# Nanobody variants against a Methyloligella GIY-YIG nuclease family protein

The target is a GIY-YIG nuclease family protein, or possibly one domain of it, from an unclassified Methyloligella. The binder is a nanobody, numbered sequentially along its chain, as is the target.

Target sequence: MSGGWVYVLTNKPNGILYTGVTADLSRRVWQHRSGLSAYFTKRYSLNRLVWCEFHESIEAAIQKERNMKHWPRTWKVRLVLAMNPDWDDLYETINQ

Starting nanobody: EVQLVESGGGLVQAGGSLRLSCVASGISISGNTMAWYRQPPGNERDWVATITVGLTIYADSVKGRFTVSRDNAKNTLYLQMNSLEPEDTATYYCWDITNDIWGQGTLVTVSS

Co-folded model of the target and the binder:
Amino acid sequence: MSGGWVYVLTNKPNGILYTGVTADLSRRVWQHRSGLSAYFTKRYSLNRLVWCEFHESIEAAIQKERNMKHWPRTWKVRLVLAMNPDWDDLYETINQ
Amino acid sequence: EVQLVESGGGLVQAGGSLRLSCVASGISISGNTMAWYRQPPGNERDWVATITVGLTIYADSVKGRFTVSRDNAKNTLYLQMNSLEPEDTATYYCWDITNDIWGQGTLVTVSS
């Protein structure tokens, strides 16, 4: 069974937020950090992974990501702060 | 009824260790985002650590000394606290962030 990740990138603590979904979180975030991503995230240097959530179904992850893209910014910030109050870059942590 | 119950708190000398448990009933914590928070006497709750699928993150003040783990078979979240300092004195709470459920806390007192 293939699962999926919903994730949030930012450029700095409490900065610009980008929500995405992927089957392979490590590779997707590596692509963002390497400048191989969509023009929006590249243009604003959205390279810091600050939140993620695994779903056992990729379909559930896609639906969650779709919902979150319509959330007010304050809801997304609250979600990040609940999990990762210090806005740590989680990239190295997910690769351990 | 859905509950999180912390246990394992107590009095310990500086440099010592304790392991806290957070037992969930009425829900499964498998795959959930869970956190430990602590509230020092007379202060606000402070973040300690978060665990979710595939990652665990810690506040700088506890990195290298505290370890979070989860036993899905026992539906239990653990906090292993080593090299305790008086500044670690607090009531420790577990939080199921996914379901927004808090435990009632367990008191840890670290004496010098």

The site spans the target's helical residues Ala82, Met83, Leu90, Thr93 and Ile94, the loop around Pro85, and Phe54 on a strand. The nanobody meets it with CDR2, CDR3 and framework Trp47. All structures and binding outcomes here are computed, with no measurements behind them.

## Asparagine in place of Leu55

The binder's Leu55, in CDR2, rests against the target's Met83, Leu90, Thr93 and Ile94. The short version for asparagine here: likely worse binding. No reliable pose emerges, and a polar amide probably suits this greasy patch poorly.

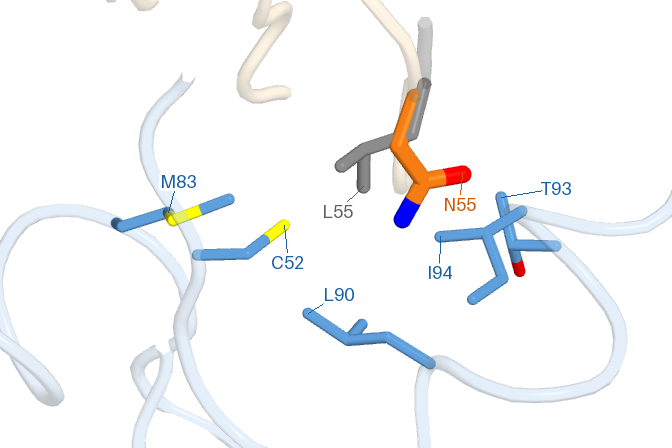
Asparagine (orange) in place of Leu55 (gray), overlaid on the earlier pose beside target Met83, Leu90 and Ile94 (blue). Each close-up shows one of several predicted models, with close polar atoms joined by dashes; only those that persist from model to model count as bonds in the text.

## Alanine in place of Leu55

Alanine trims the same leucine to a methyl group. Computationally, this variant binds far less favorably than the starting design. Its placement is uncertain too, suggesting that the patch needs reach as well as nonpolar character.

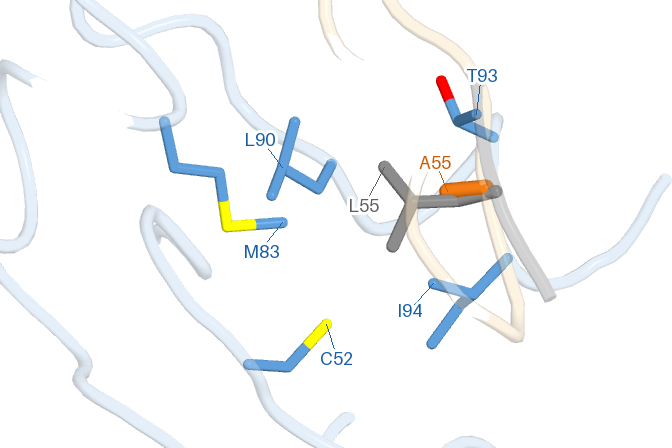
Alanine in place of Leu55, overlaid on the earlier pose near target Met83, Leu90 and Ile94.

## Leucine in place of Gly31

The binder's Gly31, in CDR1, makes no consistent contact with the target. With leucine here, the model expects binding to rise. Leu31 lies against the target's Glu56, presumably burying some of its hydrocarbon stem where glycine offered no side chain. This becomes the best design so far.

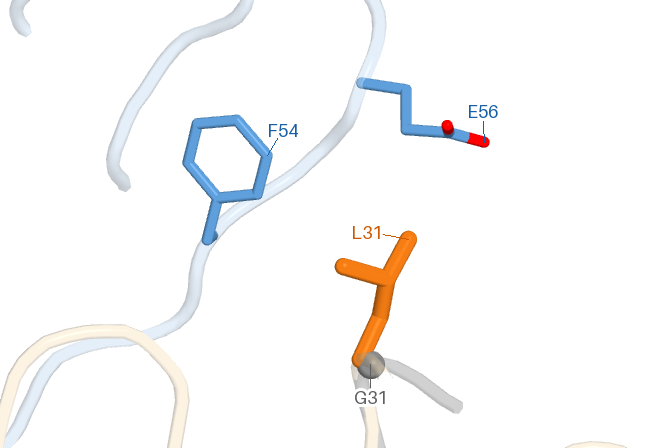
Leucine in place of Gly31, with target Phe54 and Glu56.

## Isoleucine in place of Leu55

This substitution moves the branch point of the side chain facing the target's Met83, Leu90, Thr93 and Ile94. The mutant is predicted to bind less avidly than the best design so far. Ile55 keeps Thr93 and Ile94 and reaches Cys52, but gives up Met83 and Leu90, while binder Thr52 picks up Met83. Losing Leu90 may outweigh the gains, and leucine stays.

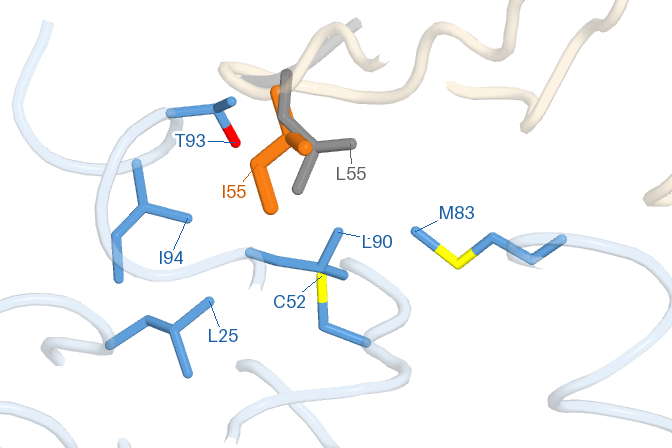
Isoleucine in place of Leu55, among target Cys52, Met83, Leu90, Thr93 and Ile94.

## Methionine in place of Thr50

The binder's Thr50, in CDR2, sits against the target's Met83 and hydrogen-bonds to its backbone. Following the change to methionine, predicted binding is greatly reduced. No dependable pose is found, plausibly because methionine is longer and lacks the hydroxyl.

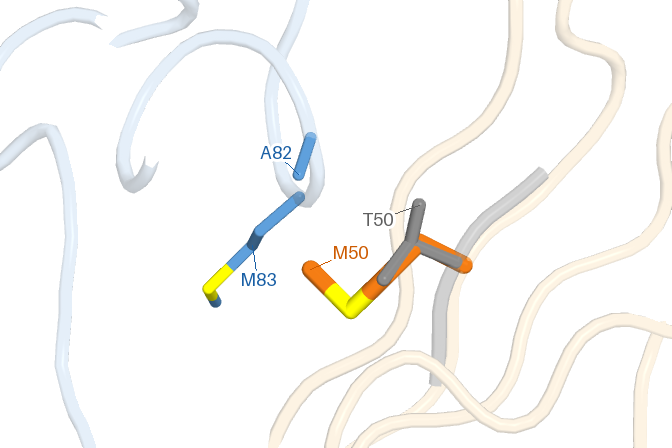
Methionine in place of Thr50, overlaid on the earlier pose beside target Ala82 and Met83.

## Asparagine in place of Leu55, revisited

Asparagine again replaces the leucine that covers the target's Met83, Leu90, Thr93 and Ile94, now with Leu31 present. The computed outcome is a steep decline from the best design so far. The pose is again unresolved, so the CDR1 contact apparently cannot offset a polar residue here.

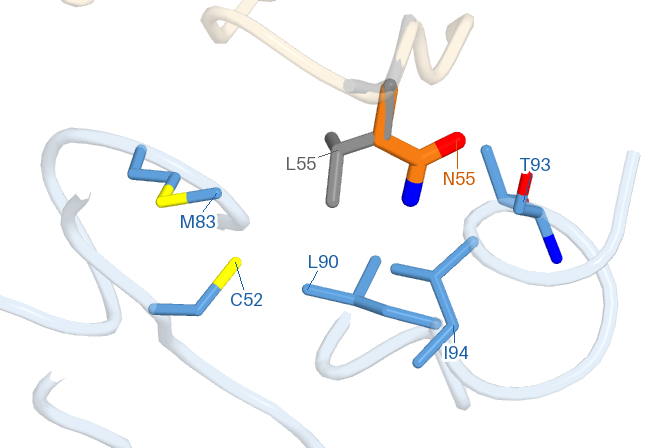
Asparagine in place of Leu55, overlaid on the earlier pose near target Leu90, Thr93 and Ile94.

## Lysine in place of Thr56

The binder's Thr56, in CDR2, only grazes the target's Thr93. The short version for lysine: likely better binding. Lys56 also just brushes Thr93, so the contacts do not explain the gain. It joins Leu31 in the best design so far.

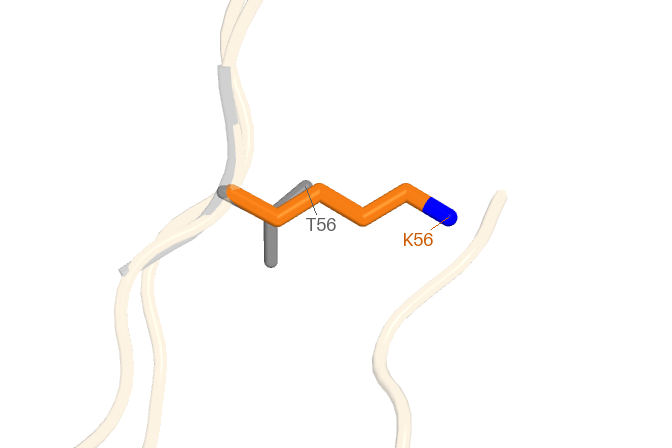
Lysine in place of Thr56, with no target residue near enough to draw.

## Serine in place of Gly54

The binder's Gly54, in CDR2, lightly touches the target's Thr93, Ile94 and Gln96. Computationally, the serine variant compares very unfavorably with the best design so far. Ser54 only skims Trp5, Thr93 and Ile94, and binder Asp60 comes near the like-charged target Asp86. The loop may need glycine's backbone freedom, with serine adding little packing in return.

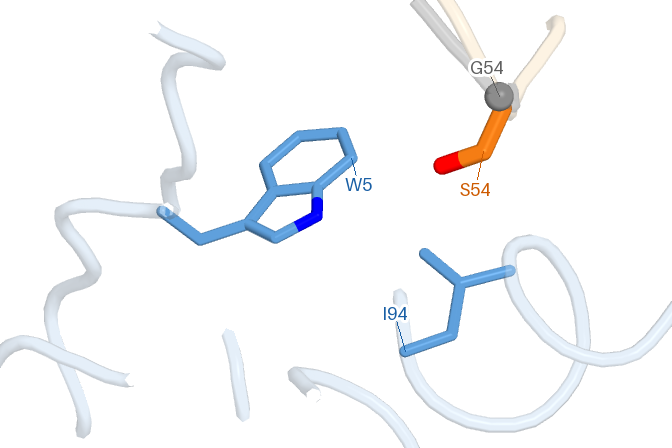
Serine in place of Gly54, with target Trp5 and Ile94.

## Tryptophan in place of Ile97

The binder's Ile97, in CDR3, nestles against the target's Ala82 and Met83. For tryptophan, the model expects binding to fall sharply. The complex has no trustworthy arrangement, and the indole may simply be too large for this spot.

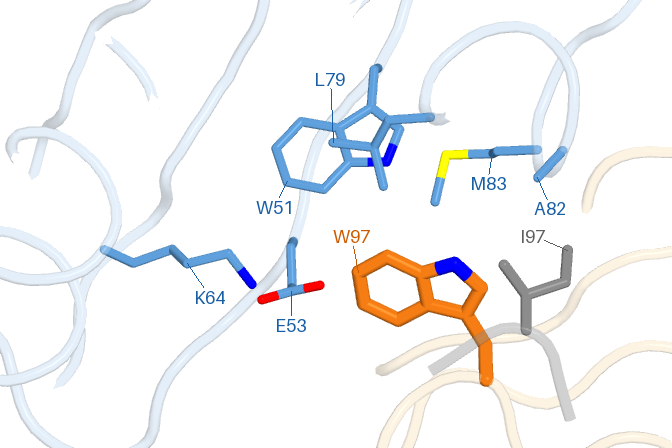
Tryptophan in place of Ile97, with target Trp51, Leu79, Ala82 and Met83.

## Isoleucine in place of Thr50

Isoleucine keeps threonine's branching but lacks the hydroxyl that presumably bonds to the backbone of target Met83. This mutant is predicted to bind far less avidly than the best design so far. With no settled pose, the inference is that similar shape is not enough.

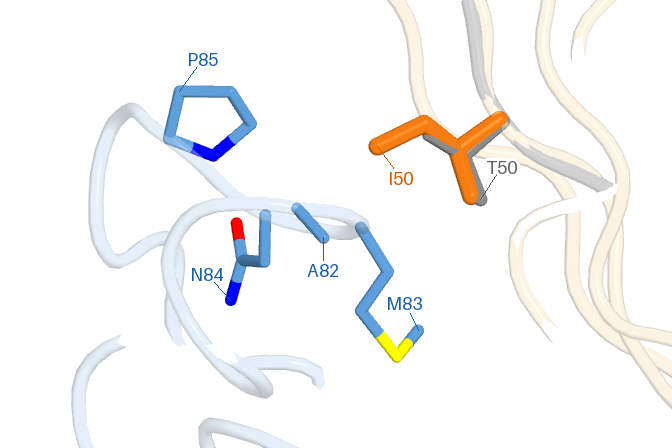
Isoleucine in place of Thr50, overlaid on the earlier pose beside target Ala82 through Pro85.

## Tyrosine in place of Thr50

Tyrosine puts a ring and a hydroxyl where threonine meets target Met83. Following this substitution, modelled binding is much reduced. The pose is unreliable, and a hydroxyl held so far out probably cannot recreate the hydrogen bond.

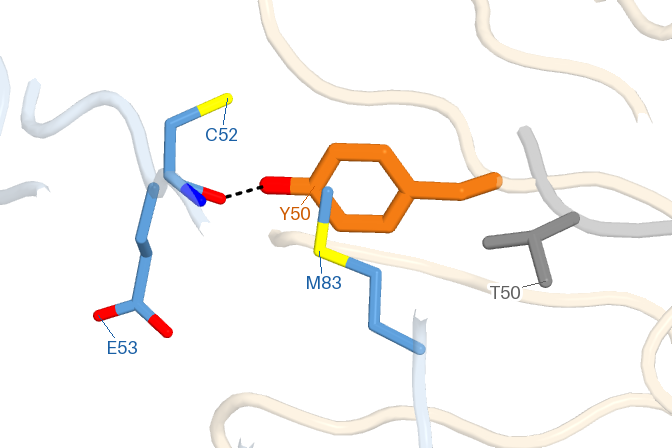
Tyrosine in place of Thr50, with target Cys52, Glu53 and Met83.

## Lysine in place of Thr52

The binder's Thr52, in CDR2, makes glancing contact with the target's Met83, and is changed to lysine. The predicted outcome is a large decline. No convincing pose results, perhaps because a long, charged side chain has no room beside the methionine.

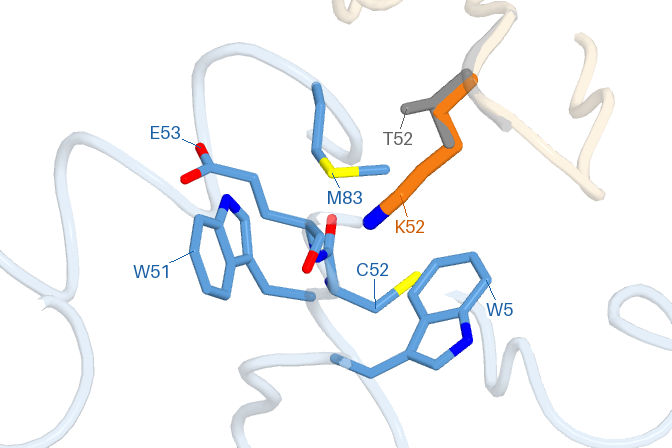
Lysine in place of Thr52, overlaid on the earlier pose near target Trp5, Trp51, Glu53 and Met83.

## Isoleucine in place of Leu55, revisited

With Lys56 next door, the binder's Leu55 contacts the target's Leu90, Thr93 and Ile94. The short version for isoleucine in this setting: likely better binding. Ile55 holds Leu90 and Ile94 and lets go of Thr93, while binder Asp60 nears target Asp86.

The earlier isoleucine variant differed only in having Thr56, and it lost Leu90. Keeping that contact may matter, though it does not explain an advantage over leucine. Ile55 is carried forward with Leu31 and Lys56.

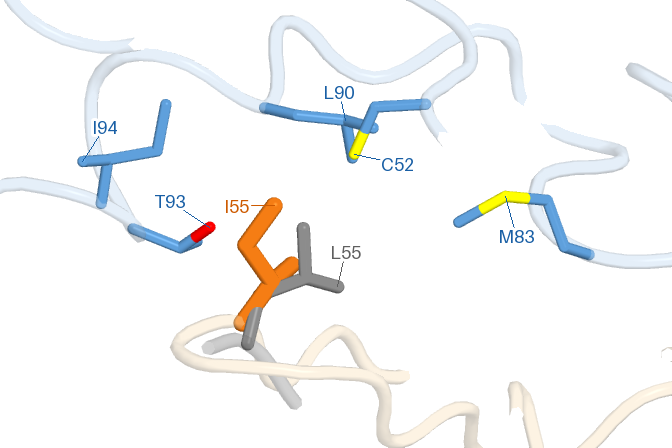
Isoleucine in place of Leu55, among target Met83, Leu90, Thr93 and Ile94.

## Glycine in place of Ile57

The binder's Ile57, in CDR2, leans on the target's Asn84 and Leu90. Computationally, the glycine variant binds much less favorably than the best design so far. It cannot be placed with confidence, consistent with losing the side chain that covers Leu90.

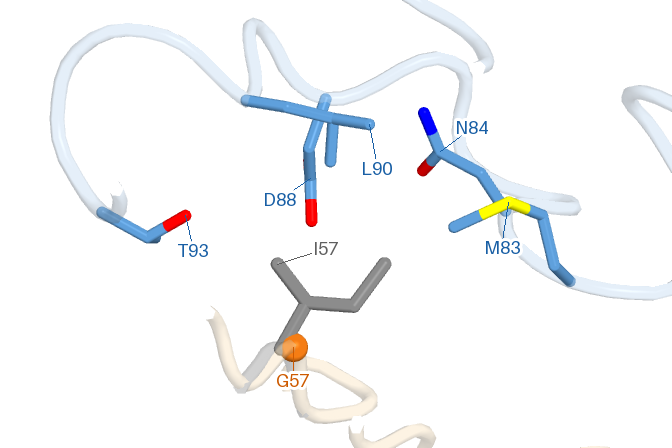
Glycine in place of Ile57, overlaid on the earlier pose near target Asn84, Asp88 and Leu90.

## Leucine in place of Gly54

The binder's Gly54 now sits in faint contact with the target's Thr93 and Ile94. For leucine, the model expects binding to fall. Yet Leu54 packs against Trp5 and Ile94, while binder Ile55 gains Thr93 and Ile57 gains Met83. As with serine, giving up glycine may strain the loop, a cost the extra packing does not seem to repay.

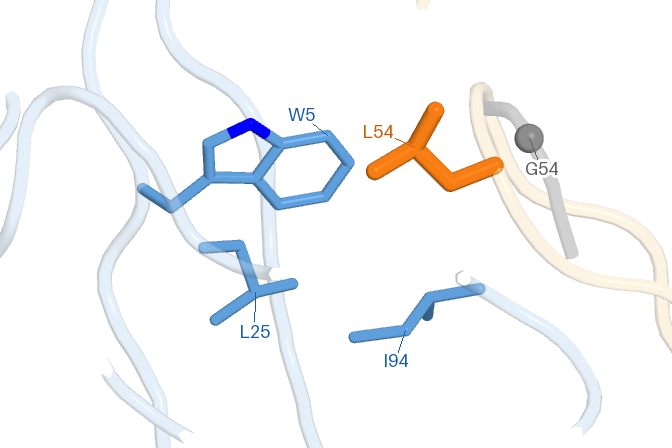
Leucine in place of Gly54, with target Trp5, Leu25 and Ile94.

## Lysine in place of Thr50

Lysine offers another hydrogen-bond donor where threonine engages the backbone of target Met83. The mutant is expected to bind far less avidly than the best design so far. No firm pose appears. Every replacement tried here is larger than threonine, so crowding and loss of the hydrogen bond both remain possible causes.

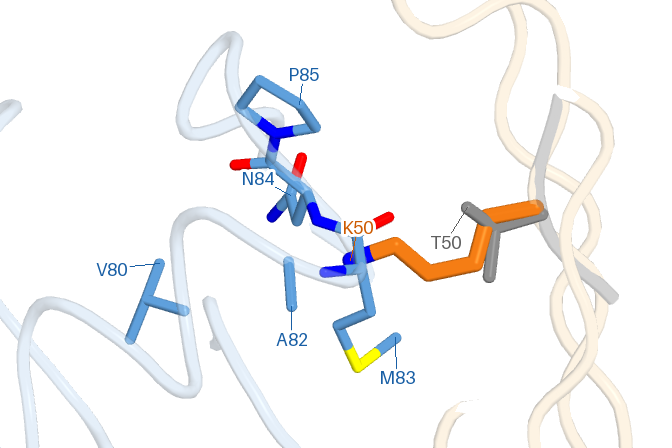
Lysine in place of Thr50, overlaid on the earlier pose near target Val80, Ala82, Met83 and Pro85.

## Proline in place of Ile57

Proline puts a compact ring where isoleucine meets the target's Asn84 and Leu90. Following this substitution, predicted binding is severely reduced. The pose is uncertain. Like glycine, proline probably lacks the reach, and it may also distort the backbone.

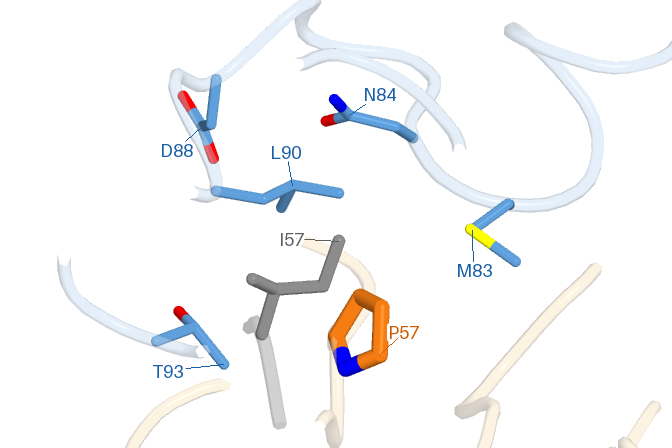
Proline in place of Ile57, with target Met83, Asn84 and Leu90.

## What this target wants from a binder

The best design overall carries Leu31, Ile55 and Lys56. It is predicted to bind far better than the start, with a confidently modelled interface.

Final nanobody: EVQLVESGGGLVQAGGSLRLSCVASGISISLNTMAWYRQPPGNERDWVATITVGIKIYADSVKGRFTVSRDNAKNTLYLQMNSLEPEDTATYYCWDITNDIWGQGTLVTVSS

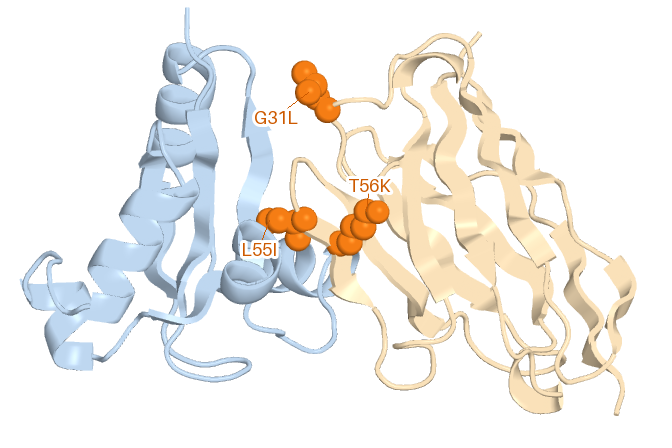
The final complex, with the target pale blue, the binder pale orange and the changed side chains as orange spheres.

The predictions favor a largely nonpolar interface with hydrogen bonds to the target's backbone, from binder Thr50 to Met83 and from binder Tyr37 to Ala82. They favor sizeable aliphatic side chains at binder position 55 against Leu90 and Ile94, at 57 against Asn84 and Leu90, at 97 against Ala82 and Met83, and at 31 against Phe54 and Glu56. Lysine at 56 helps for unclear reasons, and isoleucine beats leucine at 55 only alongside it.

Binder Thr33, Trp47, Val53 and Trp95 also line the interface but are untested, as is relieving the like-charge approach of binder Asp60 to target Asp86. The predictions disfavor larger residues at Thr50, lysine at 52, serine or leucine at Gly54, small or polar residues at 55, glycine or proline at 57, and tryptophan at 97.